The target is an HTH arsR-type domain-containing protein from Bacteria, and the binder is a 77-residue minibinder. The two sequences are these.

Target: MATNAKYWTALGDPTRRTIFELLVDRPSSVSGLANVLPVTRPAVSQHLKVLKDAGLVADTRSGKERIYRIDPDGLAAFRAEIDQFWVKTLAAYTQIVEQPTEDET
Starting binder: SKKKRKEVKKKVKIMLIIIKEFFKSGLMSAEEVEKFVKKAIEFIELVKEEEDEDDDDDEEDIEELKELLEELLRALR

The predicted pose of the binder on its target:
Amino acid sequence: MATNAKYWTALGDPTRRTIFELLVDRPSSVSGLANVLPVTRPAVSQHLKVLKDAGLVADTRSGKERIYRIDPDGLAAFRAEIDQFWVKTLAAYTQIVEQPTEDET
Amino acid sequence: SKKKRKEVKKKVKIMLIIIKEFFKSGLMSAEEVEKFVKKAIEFIELVKEEEDEDDDDDEEDIEELKELLEELLRALR
Repeated sequence: MATNAKYWTALGDPTRRTIFELLVDRPSSVSGLANVLPVTRPAVSQHLKVLKDAGLVADTRSGKERIYRIDPDGLAAFRAEIDQFWVKTLAAYTQIVEQPTEDET
Repeated sequence: SKKKRKEVKKKVKIMLIIIKEFFKSGLMSAEEVEKFVKKAIEFIELVKEEEDEDDDDDEEDIEELKELLEELLRALR
């Protein structure tokens, strides 16, 4: 089923969110992303691996380069998570505030 | 617990940022964002009712939630 924790982890980093937004606009290579970001090519590649492992981006080989793009299935899954966000979040918060003192200090 | 409440509020903060970014990128419509905002307002009101305004950490979380919500509302305009 859904890898909900992966989406939050993958998009919790501001640099990874910027990379994700750039890929929404157009597919890009590591070099293309590094040219417009204040991060090194190895750092961009590492961020892309996290996004790919979460299912949010995919890559294909085009000549000598790998071109990364949004994975439509991953985006659809994340949008479904947005639709369920409030049901889950309100339930979790309500459970926490309705419980008497917990021993989790 | 305070730690568990803080983690839930942190998730809401991150989602508000993501929703704003998705709207600016054309991934979500204004209508979809408005629905999300209505629920965010309900959440913030619940937090204000359940948490102690005298606690500096809880007050800071509420102010950050309000700030992020205002940024999203400004983006809708």

ArsR-type proteins are typically small transcriptional regulators that bind DNA through a helix-turn-helix fold. The site studied here is helical. One end is rich in nonpolar and aromatic residues of the target: I82, F85, W86, L90, Y93, I96 and V97. The other end mixes nonpolar residues such as L11, F20, V24, L75 and F78 with charged ones, namely R17, E21, D25 and R79. W8 lies beside the first half of the binder's helix 1.

The starting binder meets this surface with two helices and the loop between them. From helix 1, V8 sits on the target's Y93, V12 on F85 and W86, M15 on W8, I82 and F85, and F22 on F20, L75, F78 and I82. Farther along, the binder's E21 forms a salt bridge with the target's R17 but also lies close to the target's own E21, which has the same charge. In the loop, M28 rests on I82. From helix 2, F36, A40 and F43 gather around W86, while L46, V47 and E50 reach Y93.

Structures and outcomes alike are computed, and no experiment has yet checked any of them. Each trial below is compared with the running best, which changes only when a variant is predicted to be better.

Trial 1 makes two replacements in helix 1, V8A and K11R. The variant's predicted grip on the target is looser than before, so the starting design remains the running best. V8 and its replacement A8 both touch the target's Y93. R11 makes fuller contact with W8 and F85 than K11 does, yet R5 of the binder loses V97. One plausible reason for the loss is that alanine, being smaller than valine, fills less space beside Y93, but the pair does not separate the two effects.

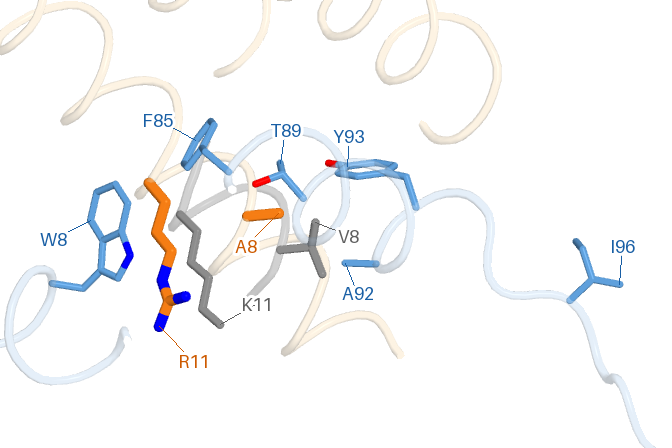
V8A and K11R, with the old side chains in gray, the new ones in orange and the target's residues, including W8, F85 and Y93, in blue. In every panel, a dashed line is a polar contact in that particular model; the description keeps to bonds found in a majority of the models.

Trial 2 turns to the start of helix 1. Consider K4E, which is predicted to leave binding about the same; the running best stands. K4 lies against the target's I96 and E104. E4 keeps I96 and gives up E104, while E51 of the binder gains a contact with Y93. Reversing the charge here seems to matter little, perhaps because the contact with I96 survives.

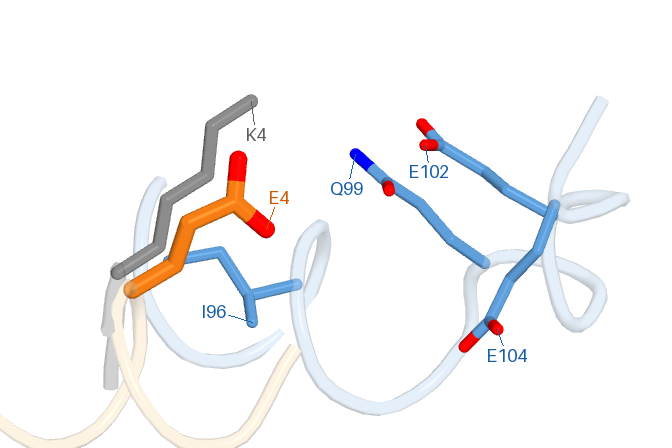
K4E beside the target's I96, Q99, E102 and E104.

Trial 3 pairs S1G, at the binder's first residue, with A40Y in the middle of helix 2. When both are introduced into the running best, predicted binding to the target declines, and the variant is set aside. Residue 1 has only a slight contact with the target's I96 before and after. A40 sits on W86, whereas Y40 hardly meets it. Elsewhere, R5 loses V97 and the binder's E21 loses its salt bridge with R17. Tyrosine is much bulkier than alanine and may not fit well against W86, although S1G was changed at the same time.

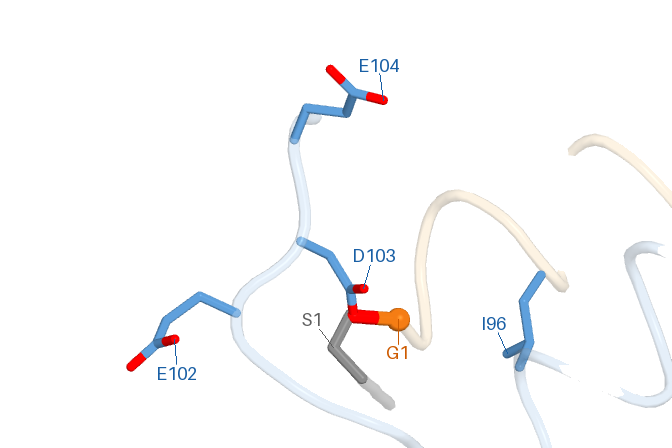
S1G near the target's I96, E102, D103 and E104.

Trial 4 changes the end of helix 1 and the loop together, with E21K and M28E. Predicted binding is what is examined for this variant, and the result is a large gain over the running best, so both replacements are carried forward. The binder's E21 had faced both R17 and the like-charged E21 of the target. K21 instead lies on the target's E21 and V24 and forms a salt bridge with D25. In the loop, M28 had rested on I82, while E28 forms a salt bridge with R79. F22 loses F78 and I82 in the same model, so the gain does not come from more contacts everywhere. A likely reason is better charge matching, with a basic residue near acidic ones and an acidic residue near a basic one. The two replacements came together, so neither can claim the gain alone.

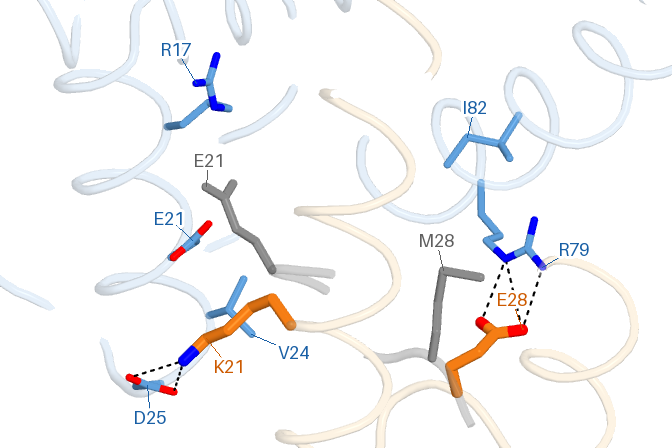
E21K and M28E among the target's R17, E21, V24, D25, R79 and I82.

Trial 5 makes one replacement near the end of helix 2, E50I. The expected effect on affinity is beneficial, a plain gain, and E50I joins E21K and M28E in the running best. E50 touches the target's V97; I50 touches Y93, I96 and V97. The model gives up two contacts elsewhere, I18 with F78 and F43 with L90. Because this replacement is tested alone, the predicted gain belongs to it. It probably reflects a nonpolar side chain suiting a largely nonpolar patch better than a charged one does.

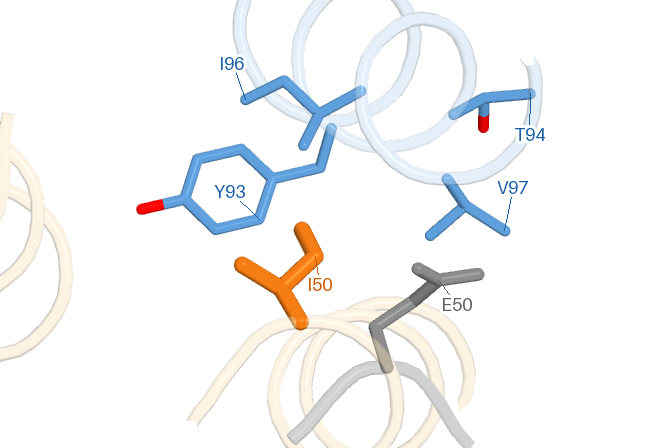
E50I against the target's Y93, T94, I96 and V97.

Trial 6 places two replacements in helix 2, E32D and E42M. Their combined effect on predicted binding is close to null, and the running best is unchanged. E32 makes only a marginal contact with the target's R79, and D32 makes no lasting one. Residue 42 lies on L90 as glutamate and as methionine. Keeping that contact may be why the loss of charge at 42 costs so little.

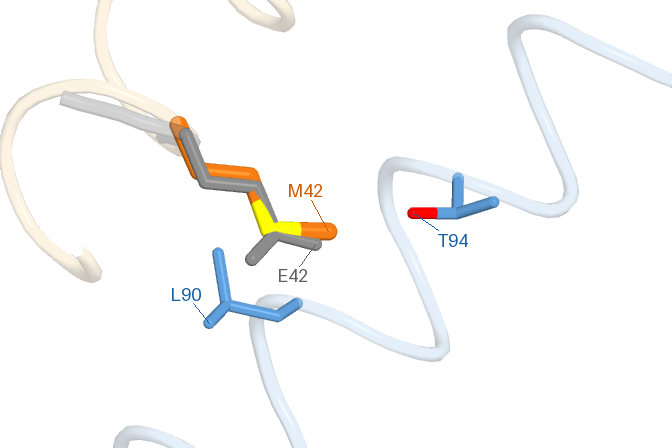
E42M beside the target's L90 and T94.

Trial 7 combines E28W in the loop with K39N in helix 2. The variant's grip on the target is predicted to be much looser than before, and it is not kept. E28 has a salt bridge with R79; W28 still touches R79 and adds I82, but the salt bridge is gone. K39 lies on W86 and L90, and N39 keeps only W86. Losing the charge pairing with R79 is a reasonable suspect, though the shorter side chain at 39 may contribute.

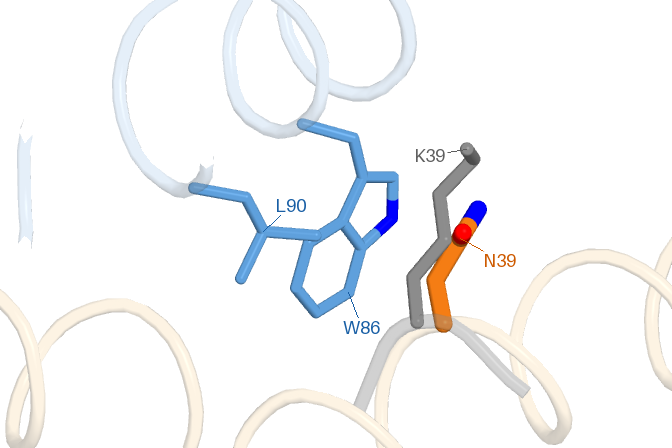
K39N beside the target's W86 and L90.

Trial 8 alters neighboring parts of helix 1 and the loop. Consider K21I with L27M, a pair predicted to worsen binding by a large margin; the running best holds. I21 still touches the target's E21 and V24 but loses the salt bridge that K21 makes with D25. M27 makes firmer contact with V24 and L75 than L27 does. An uncharged side chain beside acidic residues gives up a favorable attraction, which may explain much of the loss, but L27M cannot be cleared.

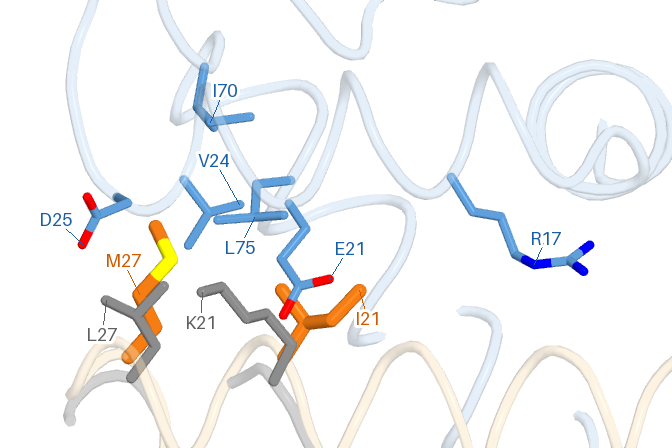
K21I and L27M among the target's R17, E21, V24, D25, I70 and L75.

Trial 9 pairs I18Y in helix 1 with E28D in the loop. When they are introduced into the running best, predicted binding declines sharply, and the variant is dropped. I18 sits on the target's F20, and E28 pairs with R79. For Y18 and D28 the model gives no placement that can be trusted, so the contacts cannot explain the result. Aspartate keeps the negative charge of glutamate, so charge alone is not a sufficient account.

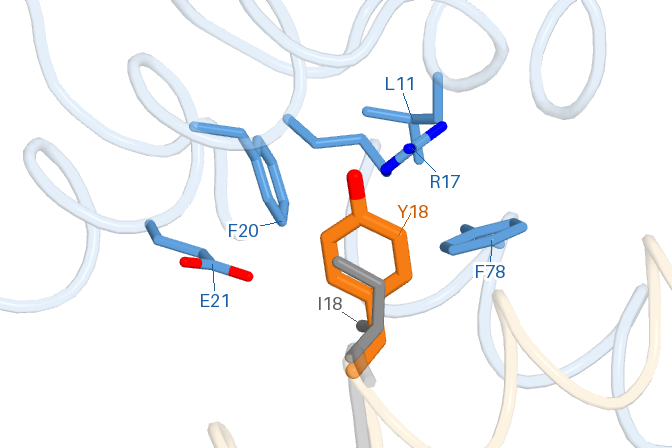
I18Y near the target's L11, R17, F20, E21 and F78.

Trial 10 tests E32D by itself. Predicted binding is again the question, and the result is near parity with the running best, which stays in place. The marginal contact between E32 and R79 disappears, while I18 gains F78. So weak a contact probably has little to lose. Read beside trial 6, this also suggests that E42M adds no clear benefit or harm.

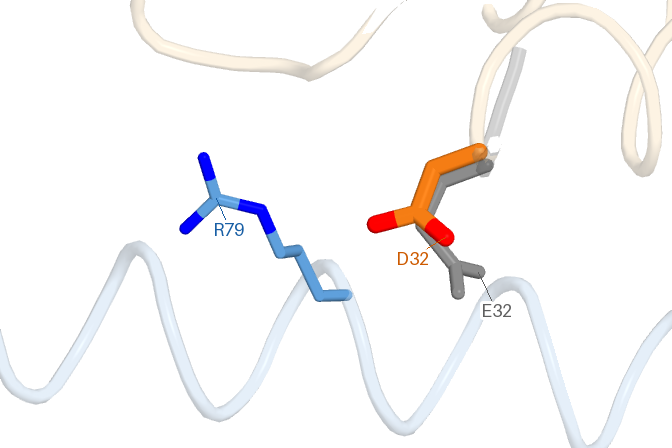
E32D near the target's R79.

Trial 11 joins E28F in the loop to E42Q in helix 2. The expected effect on affinity is strongly detrimental, and the running best is retained. F28 touches R79 and I82 but cannot keep the salt bridge that E28 makes with R79. Q42 loses L90, which E42 touches. As with tryptophan at 28, an added nonpolar contact does not make up for the whole change. Lost charge pairing is a likely contributor, with E42Q as a second possible cause.

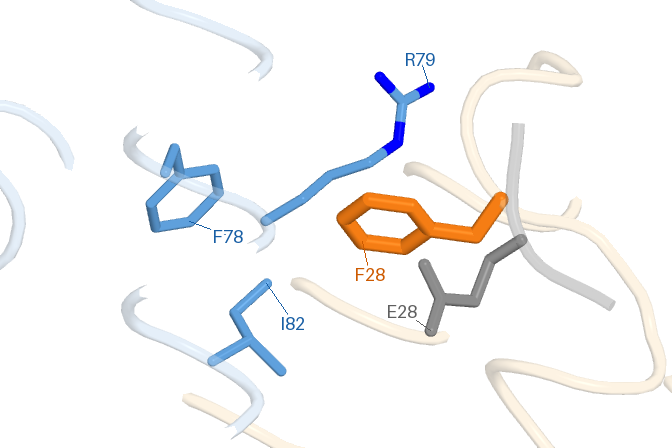
E28F beside the target's F78, R79 and I82.

Trial 12 changes two adjacent residues of helix 2, E42Q and F43H. Their predicted effect on binding is markedly unfavorable, and neither is carried forward. This time Q42 keeps its contact with L90. F43 lies on W86, T89 and Y93, and H43 keeps the two aromatic residues but loses T89. V8 also loses Y93. Histidine is more polar than phenylalanine and may suit this greasy patch less well, though the pair leaves the blame shared.

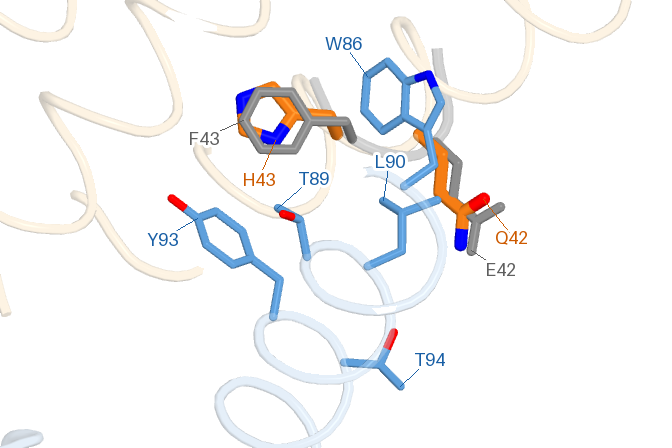
F43H and E42Q among the target's W86, T89, L90, Y93 and T94.

Trial 13 combines K9L in helix 1 with E49K in helix 2. The variant's grip on the target is predicted to be about as tight as before, so the running best does not change. Residue 9 has no lasting contact with the target in either form. E49 and K49 both lie on V97, and the binder's K13 comes near the like-charged R17. V97 is uncharged, which may be why the sign of the charge at 49 makes little difference.

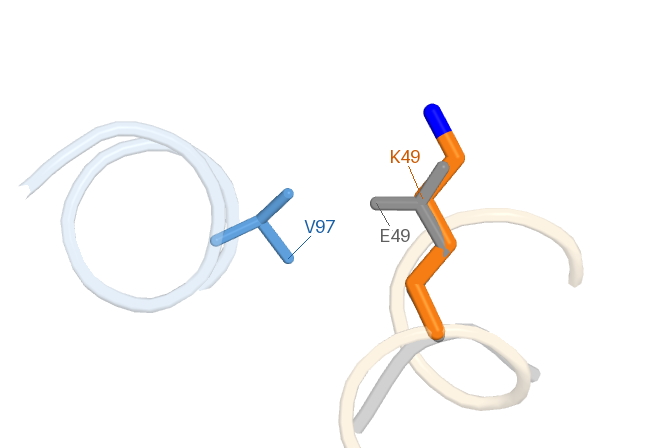
E49K beside the target's V97.

Trial 14 returns to residue 18 and adds a change in helix 2. Consider I18F with L46T, which together are predicted to worsen binding greatly; the running best survives. F18 touches L11, R17, F20, E21 and F78, far more than I18, which touches F20. L46 lies on Y93 and V97, but T46 has only a slight contact with T94. The smaller, more polar threonine may give up useful nonpolar contact, and the larger ring at 18 evidently does not rescue the pair.

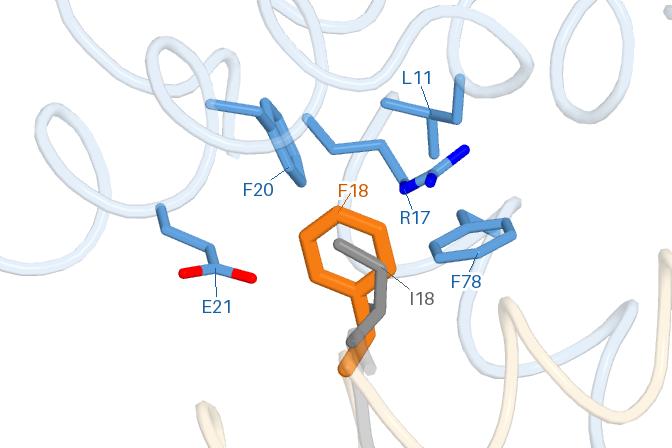
I18F among the target's L11, R17, F20, E21 and F78.

Trial 15 introduces I14E in helix 1 and E49P in helix 2. With both in the running best, predicted binding falls steeply, and the variant is rejected. I14 touches W8 and L11, and E49 touches V97, but neither new residue has a dependable modelled position. In general, a charged side chain suits a nonpolar contact poorly and proline disturbs helices. Either could be responsible.

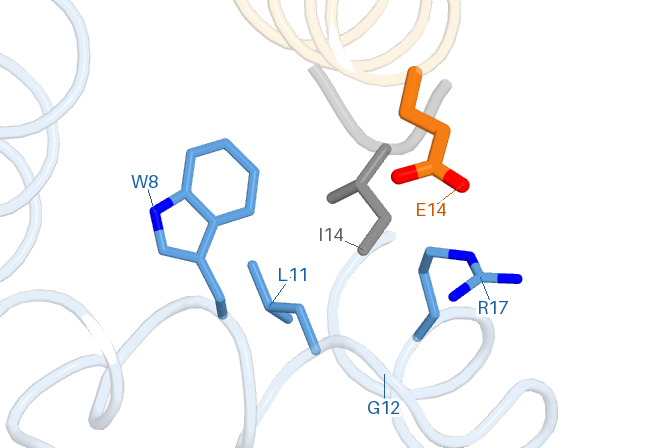
I14E near the target's W8, L11, G12 and R17.

Trial 16 makes a single replacement in helix 1, K10H. On predicted binding, the result is near parity with the running best, which is kept. K10 and H10 each make only a faint contact with G12, and K13 again comes near R17. A side chain so lightly involved probably has little influence.

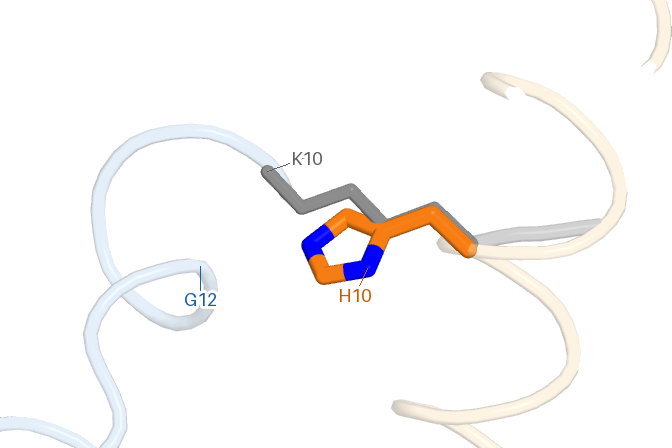
K10H near the target's G12.

The best design overall is therefore the one reached in trial 5, carrying E21K, M28E and E50I. It is predicted to bind far better than the starting binder.

Final binder: SKKKRKEVKKKVKIMLIIIKKFFKSGLESAEEVEKFVKKAIEFIELVKEIEDEDDDDDEEDIEELKELLEELLRALR

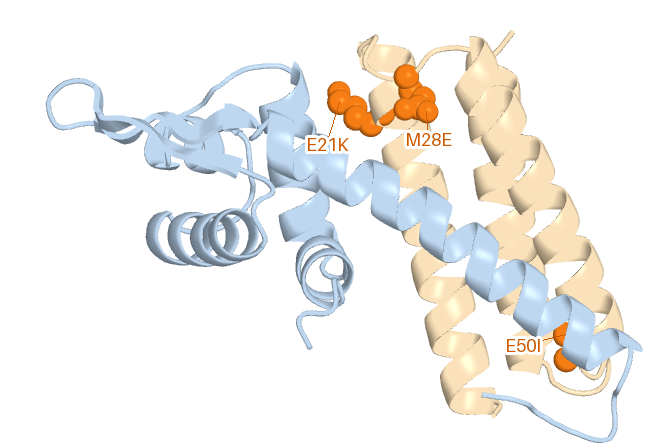
The whole final complex, with the target in pale blue, the binder in pale orange and the side chains that differ from the start as orange spheres.

What the predictions favor is a nonpolar core with matched charges at one end. In helix 1, V8, V12, I14, M15, I19 and F22 supply nonpolar contacts, and I18 is best left as isoleucine, since both aromatic replacements there belong to pairs that fare far worse. In helix 2, F36, A40, F43, L46 and V47 surround W86 and Y93. The predictions favor keeping A40 small, F43 aromatic and nonpolar, and L46 nonpolar, though each was tested only alongside another change. I50 has the clearest support: alone, it improves on glutamate beside Y93, I96 and V97.

At the charged end, the favored pattern is a basic residue at 21, near the target's E21 and D25, and glutamate at 28, paired with R79. Tryptophan, phenylalanine and aspartate at 28 all appear in much weaker pairs, so neither extra nonpolar contact nor negative charge alone seems enough. Positions 4, 10 and 32 tolerate the single changes tried, and 42 appears to accept methionine; these are poor places to look for large gains. The main things to avoid are unmatched charge in the nonpolar core, loss of the charge pairs, and judging a replacement by its number of contacts alone.